Nanobody mutations against a SmpA/OmlA domain lipoprotein

The surface covered by the nanobody was made up mostly of beta strands, bordered on one side by a short helical stretch and its neighbouring loops. It mixed aromatic and aliphatic side chains with glutamines and charged residues. The target was a lipoprotein SmpA/OmlA domain-containing protein from an unclassified Candidatus Omnitrophota bacterium, and the sequence shown may be a single domain of it. All structures and outcomes here were predicted by computation, and none was measured.

Target sequence: MIPLRRKCLLVAAAALFLSGCAKLQHLDQLLTLKDLSEEQERLHQHVKKQDDRFKALLGAVEDKTIGRYADERKILKNFGEPVYREEMAQGNQKFNRWTYRYTTRFFDSPKVYLYLDSSGHLLRWELIGGEHGTIQ

Starting nanobody (VHH) sequence: QVQLVESGGGLVQAGGSLRLSCAASGYTSSIYWMGWYRQAPGKERELVAGINAGDGSTYYADSVKGRFTISRDNAKNTVYLQMNSLKPEDTAVYYCAATPKRGVVPSYWGQGTQVTVSS

This is the structural model for those sequences.
Amino acid sequence: MIPLRRKCLLVAAAALFLSGCAKLQHLDQLLTLKDLSEEQERLHQHVKKQDDRFKALLGAVEDKTIGRYADERKILKNFGEPVYREEMAQGNQKFNRWTYRYTTRFFDSPKVYLYLDSSGHLLRWELIGGEHGTIQ
Amino acid sequence: QVQLVESGGGLVQAGGSLRLSCAASGYTSSIYWMGWYRQAPGKERELVAGINAGDGSTYYADSVKGRFTISRDNAKNTVYLQMNSLKPEDTAVYYCAATPKRGVVPSYWGQGTQVTVSS
Repeated sequence: MIPLRRKCLLVAAAALFLSGCAKLQHLDQLLTLKDLSEEQERLHQHVKKQDDRFKALLGAVEDKTIGRYADERKILKNFGEPVYREEMAQGNQKFNRWTYRYTTRFFDSPKVYLYLDSSGHLLRWELIGGEHGTIQ
Repeated sequence: QVQLVESGGGLVQAGGSLRLSCAASGYTSSIYWMGWYRQAPGKERELVAGINAGDGSTYYADSVKGRFTISRDNAKNTVYLQMNSLKPEDTAVYYCAATPKRGVVPSYWGQGTQVTVSS
């Protein structure tokens, strides 16, 4: 016959073990939430960086200094990747249109087109923004 | 509807200077951009320098920065390319080109002028 004290000890040990498992599961949930929060912060910083770069491009177009960045390498270095690229043609000559805008669009948000030849030289640019749209 | 006439090409010693001129006539108010391309034998035509007709913004190829200067006389509808410190590698046919306000790439071309830089 097993003494009652030994049966109580086994139950108590199992209860402590189950309590430890619950704490480990809760910690795993907290680590998952921390990872999601860090990913959201990294995404927010990426969006902010891209929007700040577009503000710089918009400023260069508006103050007429965009010609200082007249090649693909300088454009990418100073303003980052465009949100969209499209190959276009005029007669038998091909060129590329790069679209820059804020990451989150809003009503009448400004947009800049940059036009580059096949060698990456800036040929032309346009500022489009609802009530303030300009072609240059 | 726009005619471009180049002048000022020739033979020059290395280290010398030349000034190219491109006179535009016709519907010159339709011009957005004017510039210079060059083509050496066996090479593709390359953009050398350009100027925006509206805001006066300029472009230079890396190979000519600090040596070449583009300028425009709006009263004469003429674009100039001042070429200093010329090198044998600058030897080419130089073409004036213009882009209309509704275009992206040049639609008007001059006949070309030969620049030869001897050692």

Residues were numbered sequentially along each chain, without an antibody numbering scheme. Each candidate was built on the best design so far, called the parent sequence, and compared with it.

In the starting model, the binder's CDR3 lay along the target's strands. The backbone of its residues P100, K101 and G103 hydrogen-bonded to target R124, while V104 through S107 reached target Q90, Q93, F95, Y115 and L123. Binder Y32 in CDR1 rested against target R124 and Q136. In CDR2, D55 touched target K64, and Y59 lay on target A70 and H121. From the framework, L47 also met target H121, and D62 and K65 faced the target's charged D71, R73 and K74.

With Y59R in place, predicted binding to the target was weaker than for the parent sequence. The CDR2 tyrosine had packed against target A70 and H121 and hydrogen-bonded to the histidine, whereas the arginine candidate could not be placed reliably on the target. A flexible, charged chain was presumably a poor substitute for a flat ring on this patch. The mutation was dropped.

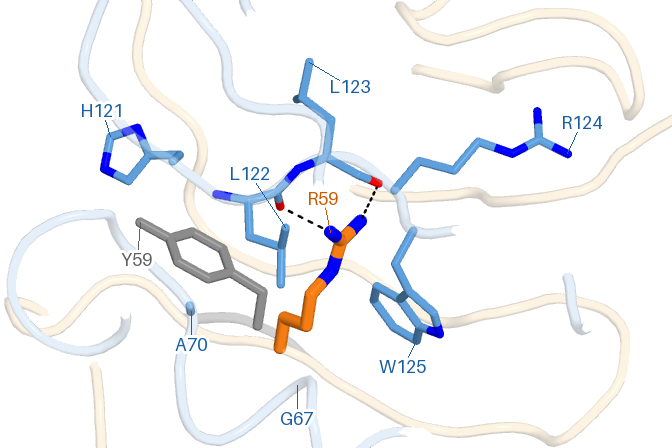
Y59R near target A70 and H121, with the old side chain in gray, the new one in orange and target residues in blue. Dashes in these pictures mark polar contacts in a single prediction; a bond that most other predictions lack is treated as absent in the text.

Where T58V and V105I were made together, the binder's predicted affinity was preserved. Position 58 in CDR2 only grazed target G67 with either side chain. In CDR3, isoleucine kept the valine's backbone hydrogen bond to target Q90 and its packing on Q90, Q93 and F95. Elsewhere, binder S57 came to rest on target W125 and binder D62 formed a salt bridge with target K74, while Y59 stopped packing on target H121 and P106 lost its backbone hydrogen bond to target Q93. These exchanges brought no net benefit, and the parent sequence stayed.

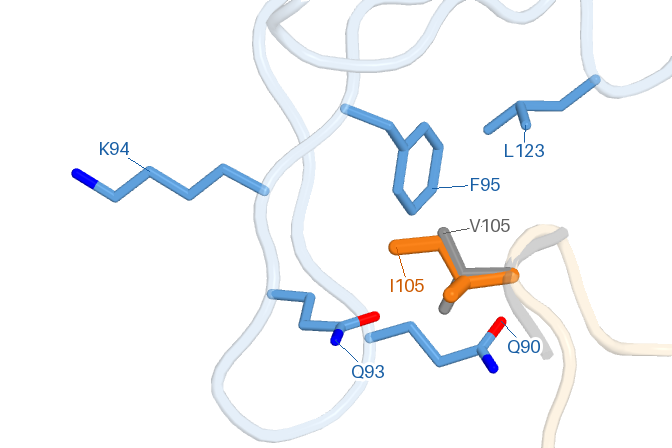
V105I beside target Q90, Q93, K94, F95 and L123.

The N52D and G103T candidate's engagement with the target likely faded. N52 in CDR2 had only brushed target W125, and G103 in CDR3 had bonded to target R124 through its backbone. No dependable binding position emerged for the double mutant. Either the new negative charge or a beta-branched residue in place of glycine could have been responsible, and neither mutation was kept.

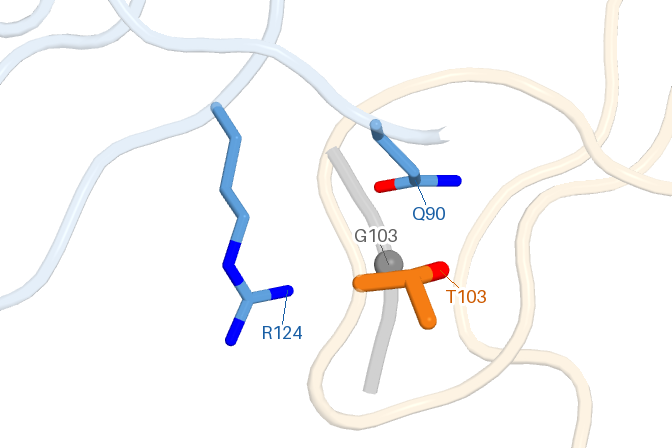
G103T with target Q90 and R124.

For S107N, the predicted call was reduced binding. The serine, late in CDR3, had hydrogen-bonded to target Q90, and with asparagine the model no longer settled on a clear complex. An amide can also form hydrogen bonds, but it is bulkier than a hydroxyl and holds its polar atoms farther out, which may have spoiled a close fit. Serine was retained.

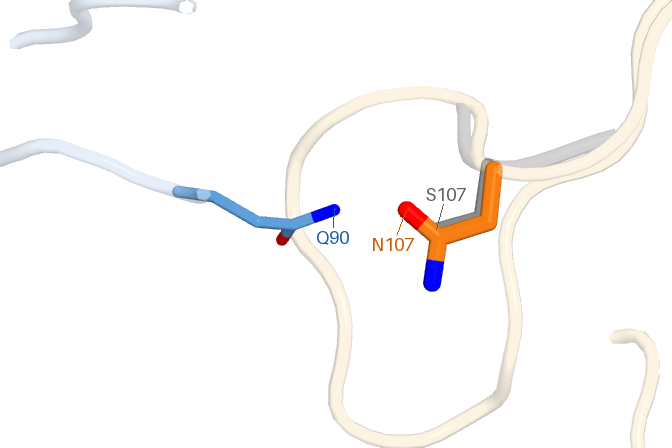
S107N next to target Q90, with the candidate laid onto the parent sequence's pose.

Carrying G103Q, the modelled complex appeared as stable as that of the parent sequence. The glutamine preserved the backbone hydrogen bond to target R124, and it also packed against and hydrogen-bonded to target Q90. Binder D62 again paired with target K74. Position 103 therefore did not strictly need glycine, although the added contacts may only have repaid the cost of ordering a long side chain. The mutation was not adopted.

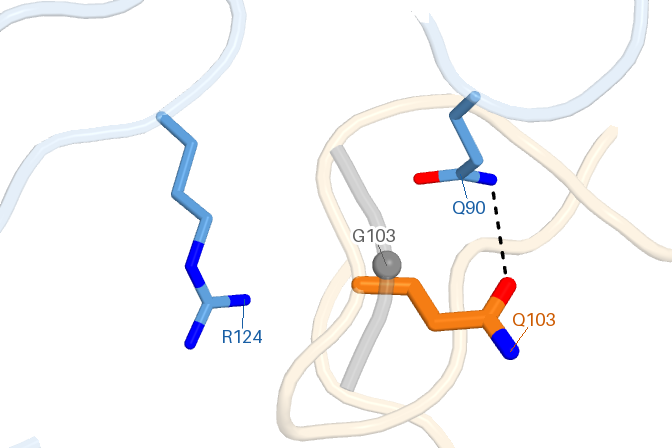
G103Q with target Q90 and R124.

With V104L and P106A in place, binding was predicted to be weaker than for the parent sequence. V104 had sat against target F95, Y115 and L123, with its backbone bonded to Q90, and the backbone of P106 had bonded to target Q93. The candidate's placement was too uncertain to assign contacts. Leucine may have crowded a spot suited to valine, or losing proline may have loosened CDR3, but the pair could not be separated. Both were discarded.

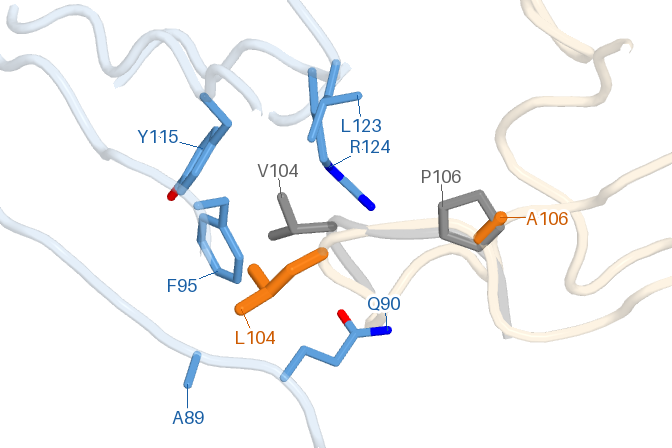
V104L and P106A near target Q90, F95, Y115 and L123, with the candidate laid onto the parent sequence's pose.

Where P100E and V105L were made in CDR3, the binder's predicted affinity climbed. The glutamate gave up the proline's backbone hydrogen bond to target R124 and stayed only marginally in touch with it, forming no salt bridge. The leucine kept the backbone bond to target Q90 and the packing on Q90, Q93 and F95. Binder D62 gained the salt bridge to target K74, while the Y59 packing on target H121 and the P106 bond to target Q93 disappeared. Those same shifts had accompanied T58V and V105I without benefit, so the contacts did not explain the gain. This candidate became the parent sequence, with both mutations carried forward.

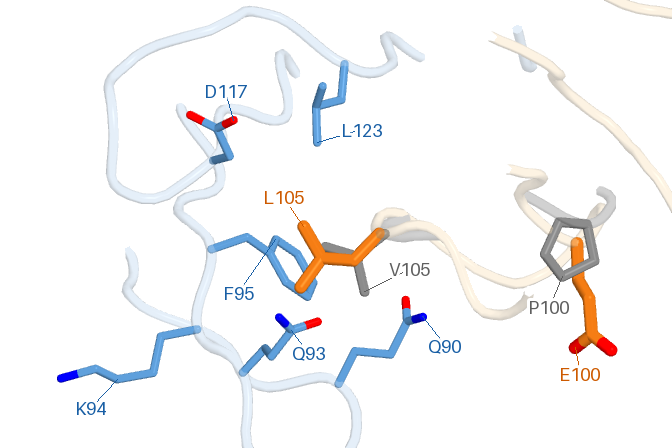
V105L and P100E, shown with target Q90, Q93, F95, D117 and L123.

The R102A candidate's engagement with the target likely faded, and by a large margin. The CDR3 arginine had made only glancing contact with target R124, yet without it no convincing arrangement of the two proteins was found. So light a contact did not account for the loss, and an indirect effect on the loop's shape was one possibility. The parent sequence kept R102.

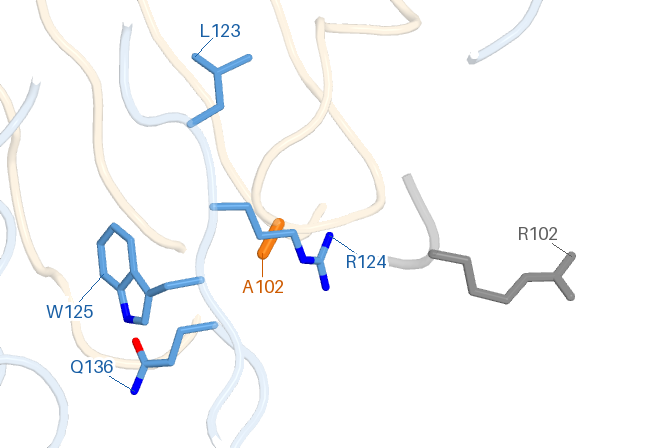
R102A near target L123, R124, W125 and Q136, with the candidate laid onto the parent sequence's pose.

For Y32R, the predicted call was enhanced binding. The CDR1 tyrosine had packed on target R124 and Q136. Arginine gave up Q136 but still lay against R124, and it added a hydrogen bond to the backbone of target L123. This brought positive charges close together, but arginines can stack against one another, and the new bond plausibly outweighed the repulsion. Y32R entered the parent sequence.

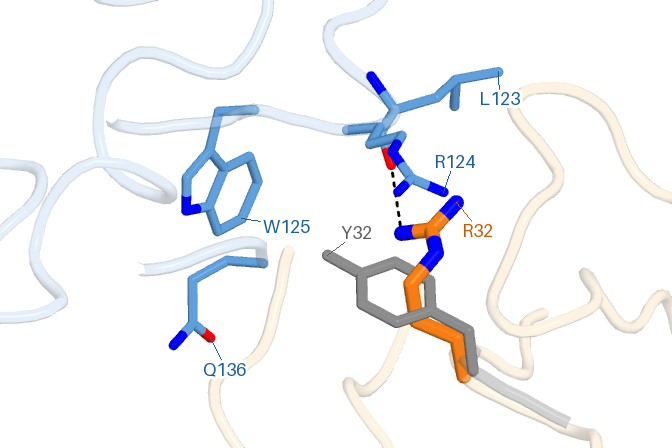
Y32R among target L123, R124, W125 and Q136.

Carrying T99I, the modelled complex appeared far more stable than that of the parent sequence. The threonine near the start of CDR3 had made no lasting contact with the target. Isoleucine packed on target L123, and binder W33 in CDR1 now did so too. Replacing a small polar side chain with a longer nonpolar one seemed to complete a hydrophobic cluster around that leucine. The mutation was carried forward.

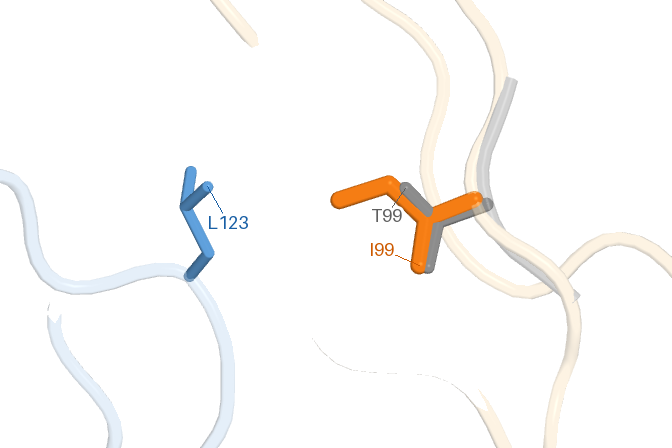
T99I beside target L123.

With R102A in place on this newer parent sequence, predicted binding was about the same as without it. Arginine and alanine alike only skimmed target R124. The mutation had been very costly before Y32R and T99I were present, which suggested that the better anchored interface no longer depended on this side chain. With nothing gained, R102 stayed.

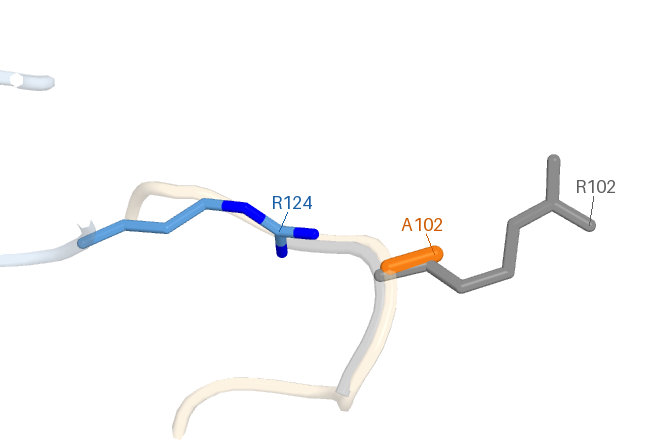
R102A next to target R124.

Where R32S and L105Y were made together, the binder's predicted affinity fell steeply. Serine lost the arginine's bond to the backbone of target L123 and its packing on R124. Tyrosine kept the leucine's contacts, which by then included target D117, and added packing on target K94 and hydrogen bonds to the backbones of K94 and S118. Binder V104 also reached target D117. However, binder K101 and G103 both lost their backbone bonds to target R124. The new contacts around position 105 apparently could not offset the loss of hold on L123 and R124, though neither mutation could be blamed alone. The parent sequence was unchanged.

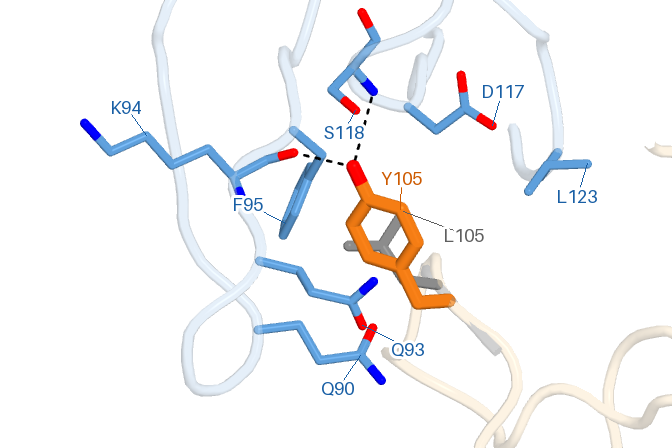
L105Y with target Q90, Q93, K94, F95, D117 and S118.

The D55N candidate's engagement with the target likely faded sharply. The CDR2 aspartate had been only in fleeting contact with target K64 and W125. The asparagine had no consistent partner, and the binder shifted on the target. Since the two side chains are nearly the same size, the negative charge may have helped orient the binder near the lysine, although no salt bridge was seen. D55 was kept.

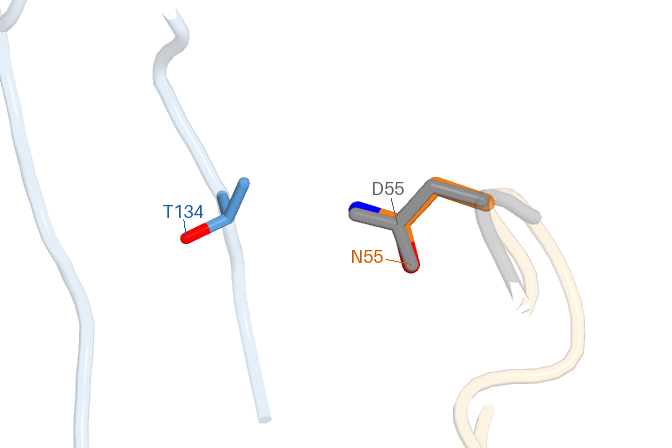
D55N with target T134, the parent binder laid onto the candidate's pose.

For D55A with Y59E, the predicted call was greatly reduced binding. The pair removed the CDR2 charge near target K64 and the ring that was again packing on both target A70 and H121, and the resulting complex was poorly defined. Each position had already fared badly with a different single substitution, so either or both could have contributed. Neither mutation was taken up.

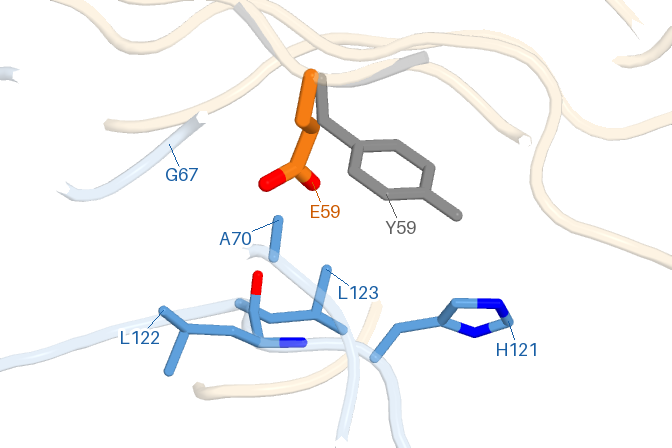
Y59E near target G67, A70 and H121, with the candidate laid onto the parent sequence's pose.

Carrying R32Y and L105V, which restored the starting residues at both positions, the modelled complex appeared far less stable than that of the parent sequence. Tyrosine still packed on target R124 but lacked the bond to the L123 backbone. The shorter valine kept its contacts with target Q90, Q93 and F95 but no longer reached D117. Binder P106 regained its backbone bond to target Q93, evidently without making up the difference. The result agreed with the earlier gain from Y32R, but it did not isolate the leucine's share. R32 and L105 remained.

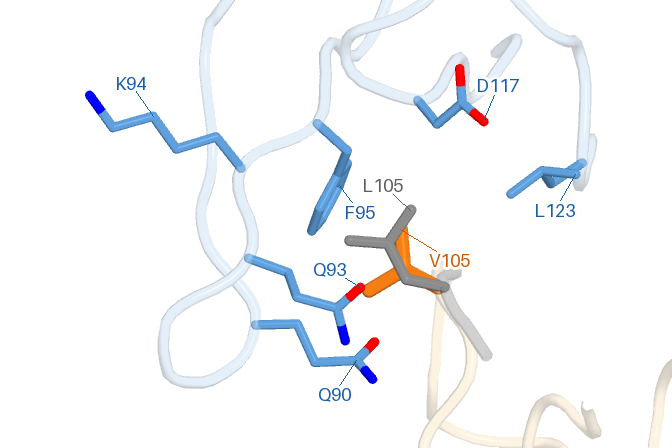
L105V beside target Q90, Q93, F95 and D117.

With Y59M and P106I in place, predicted binding was much weaker than for the parent sequence. Y59 had covered target A70 and H121, while P106 had only just reached target Q90, and the candidate gave no trustworthy binding geometry. Methionine is nonpolar but lacks the flat ring, and isoleucine lacks proline's restraint on the backbone. Either loss might have mattered, and both mutations were set aside.

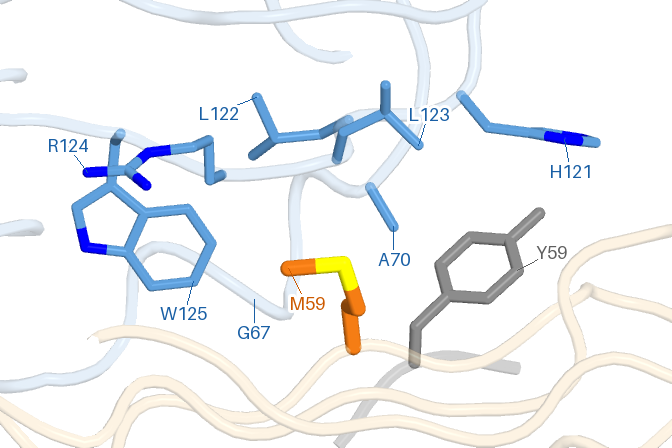
Y59M near target G67, A70, H121 and L123.

Where I99V was made, the binder's predicted affinity slipped. Isoleucine had packed on target L123, whereas valine, one carbon shorter, held no stable contact. Valine is close in shape to the original threonine, which had also fallen short, so this CDR3 position seemed to need reach as well as nonpolar character. I99 was retained.

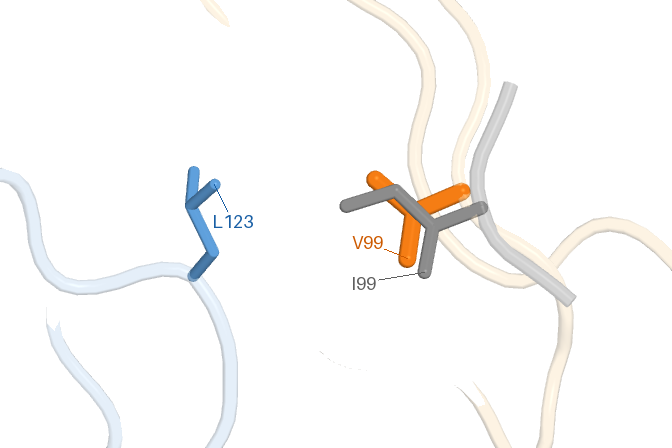
I99V beside target L123.

The G54D candidate's engagement with the target likely remained steady. Neither glycine nor aspartate at this CDR2 position made a persistent contact with the target. Unlike the charge at neighbouring D55, a charge here seemed to make little difference, and the mutation was not carried forward.

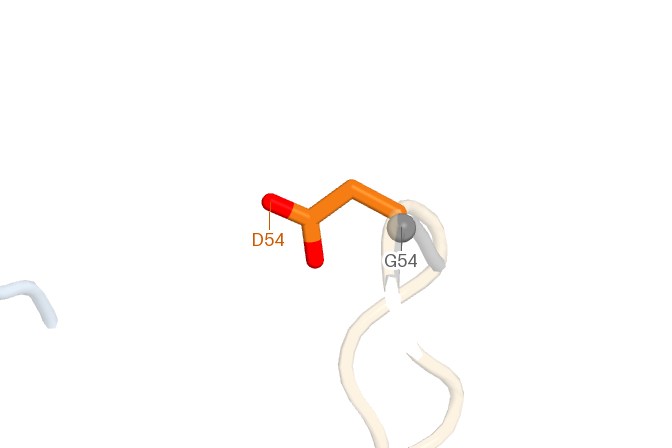
G54D, with no target residue close enough to be drawn.

The best design overall carried Y32R, T99I, P100E and V105L. It was predicted to bind far better than the starting nanobody, and its interface was modelled with confidence.

Final sequence: QVQLVESGGGLVQAGGSLRLSCAASGYTSSIRWMGWYRQAPGKERELVAGINAGDGSTYYADSVKGRFTISRDNAKNTVYLQMNSLKPEDTAVYYCAAIEKRGVLPSYWGQGTQVTVSS

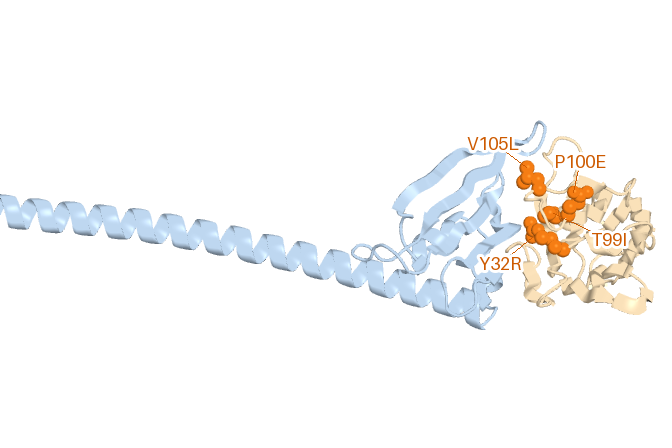
The whole final complex, with the target in pale blue, the binder in pale orange and the side chains that differ from the start as orange spheres.

Taken together, the predictions favored a binder that gripped target L123 and R124. This called for a nonpolar side chain with isoleucine's reach at binder position 99, joined on L123 by W33, and for an arginine at 32 that bonded to the L123 backbone. The backbone of binder K101 and G103 held target R124. Farther along CDR3, the favored arrangement had V104 on target F95 and Y115, L105 across target Q90, Q93, F95 and D117, and a small hydroxyl at 107 bonded to Q90. The benefit of L105 was never separated from that of E100. On the CDR2 side, the predictions favored tyrosine at 59 over target A70 and H121, and a negative charge at 55.

The changes to avoid were shortening position 99, neutralizing D55, putting asparagine at 107 and replacing Y59. Mutating R32 or P106 was also disfavored, though the evidence came from paired mutations. Aspartate at 54 and glutamine at 103 were tolerated, as was alanine at 102 once R32 and I99 were present. Extra contacts alone did not reliably improve predicted binding, least of all when the hold on target L123 and R124 was lost along the way.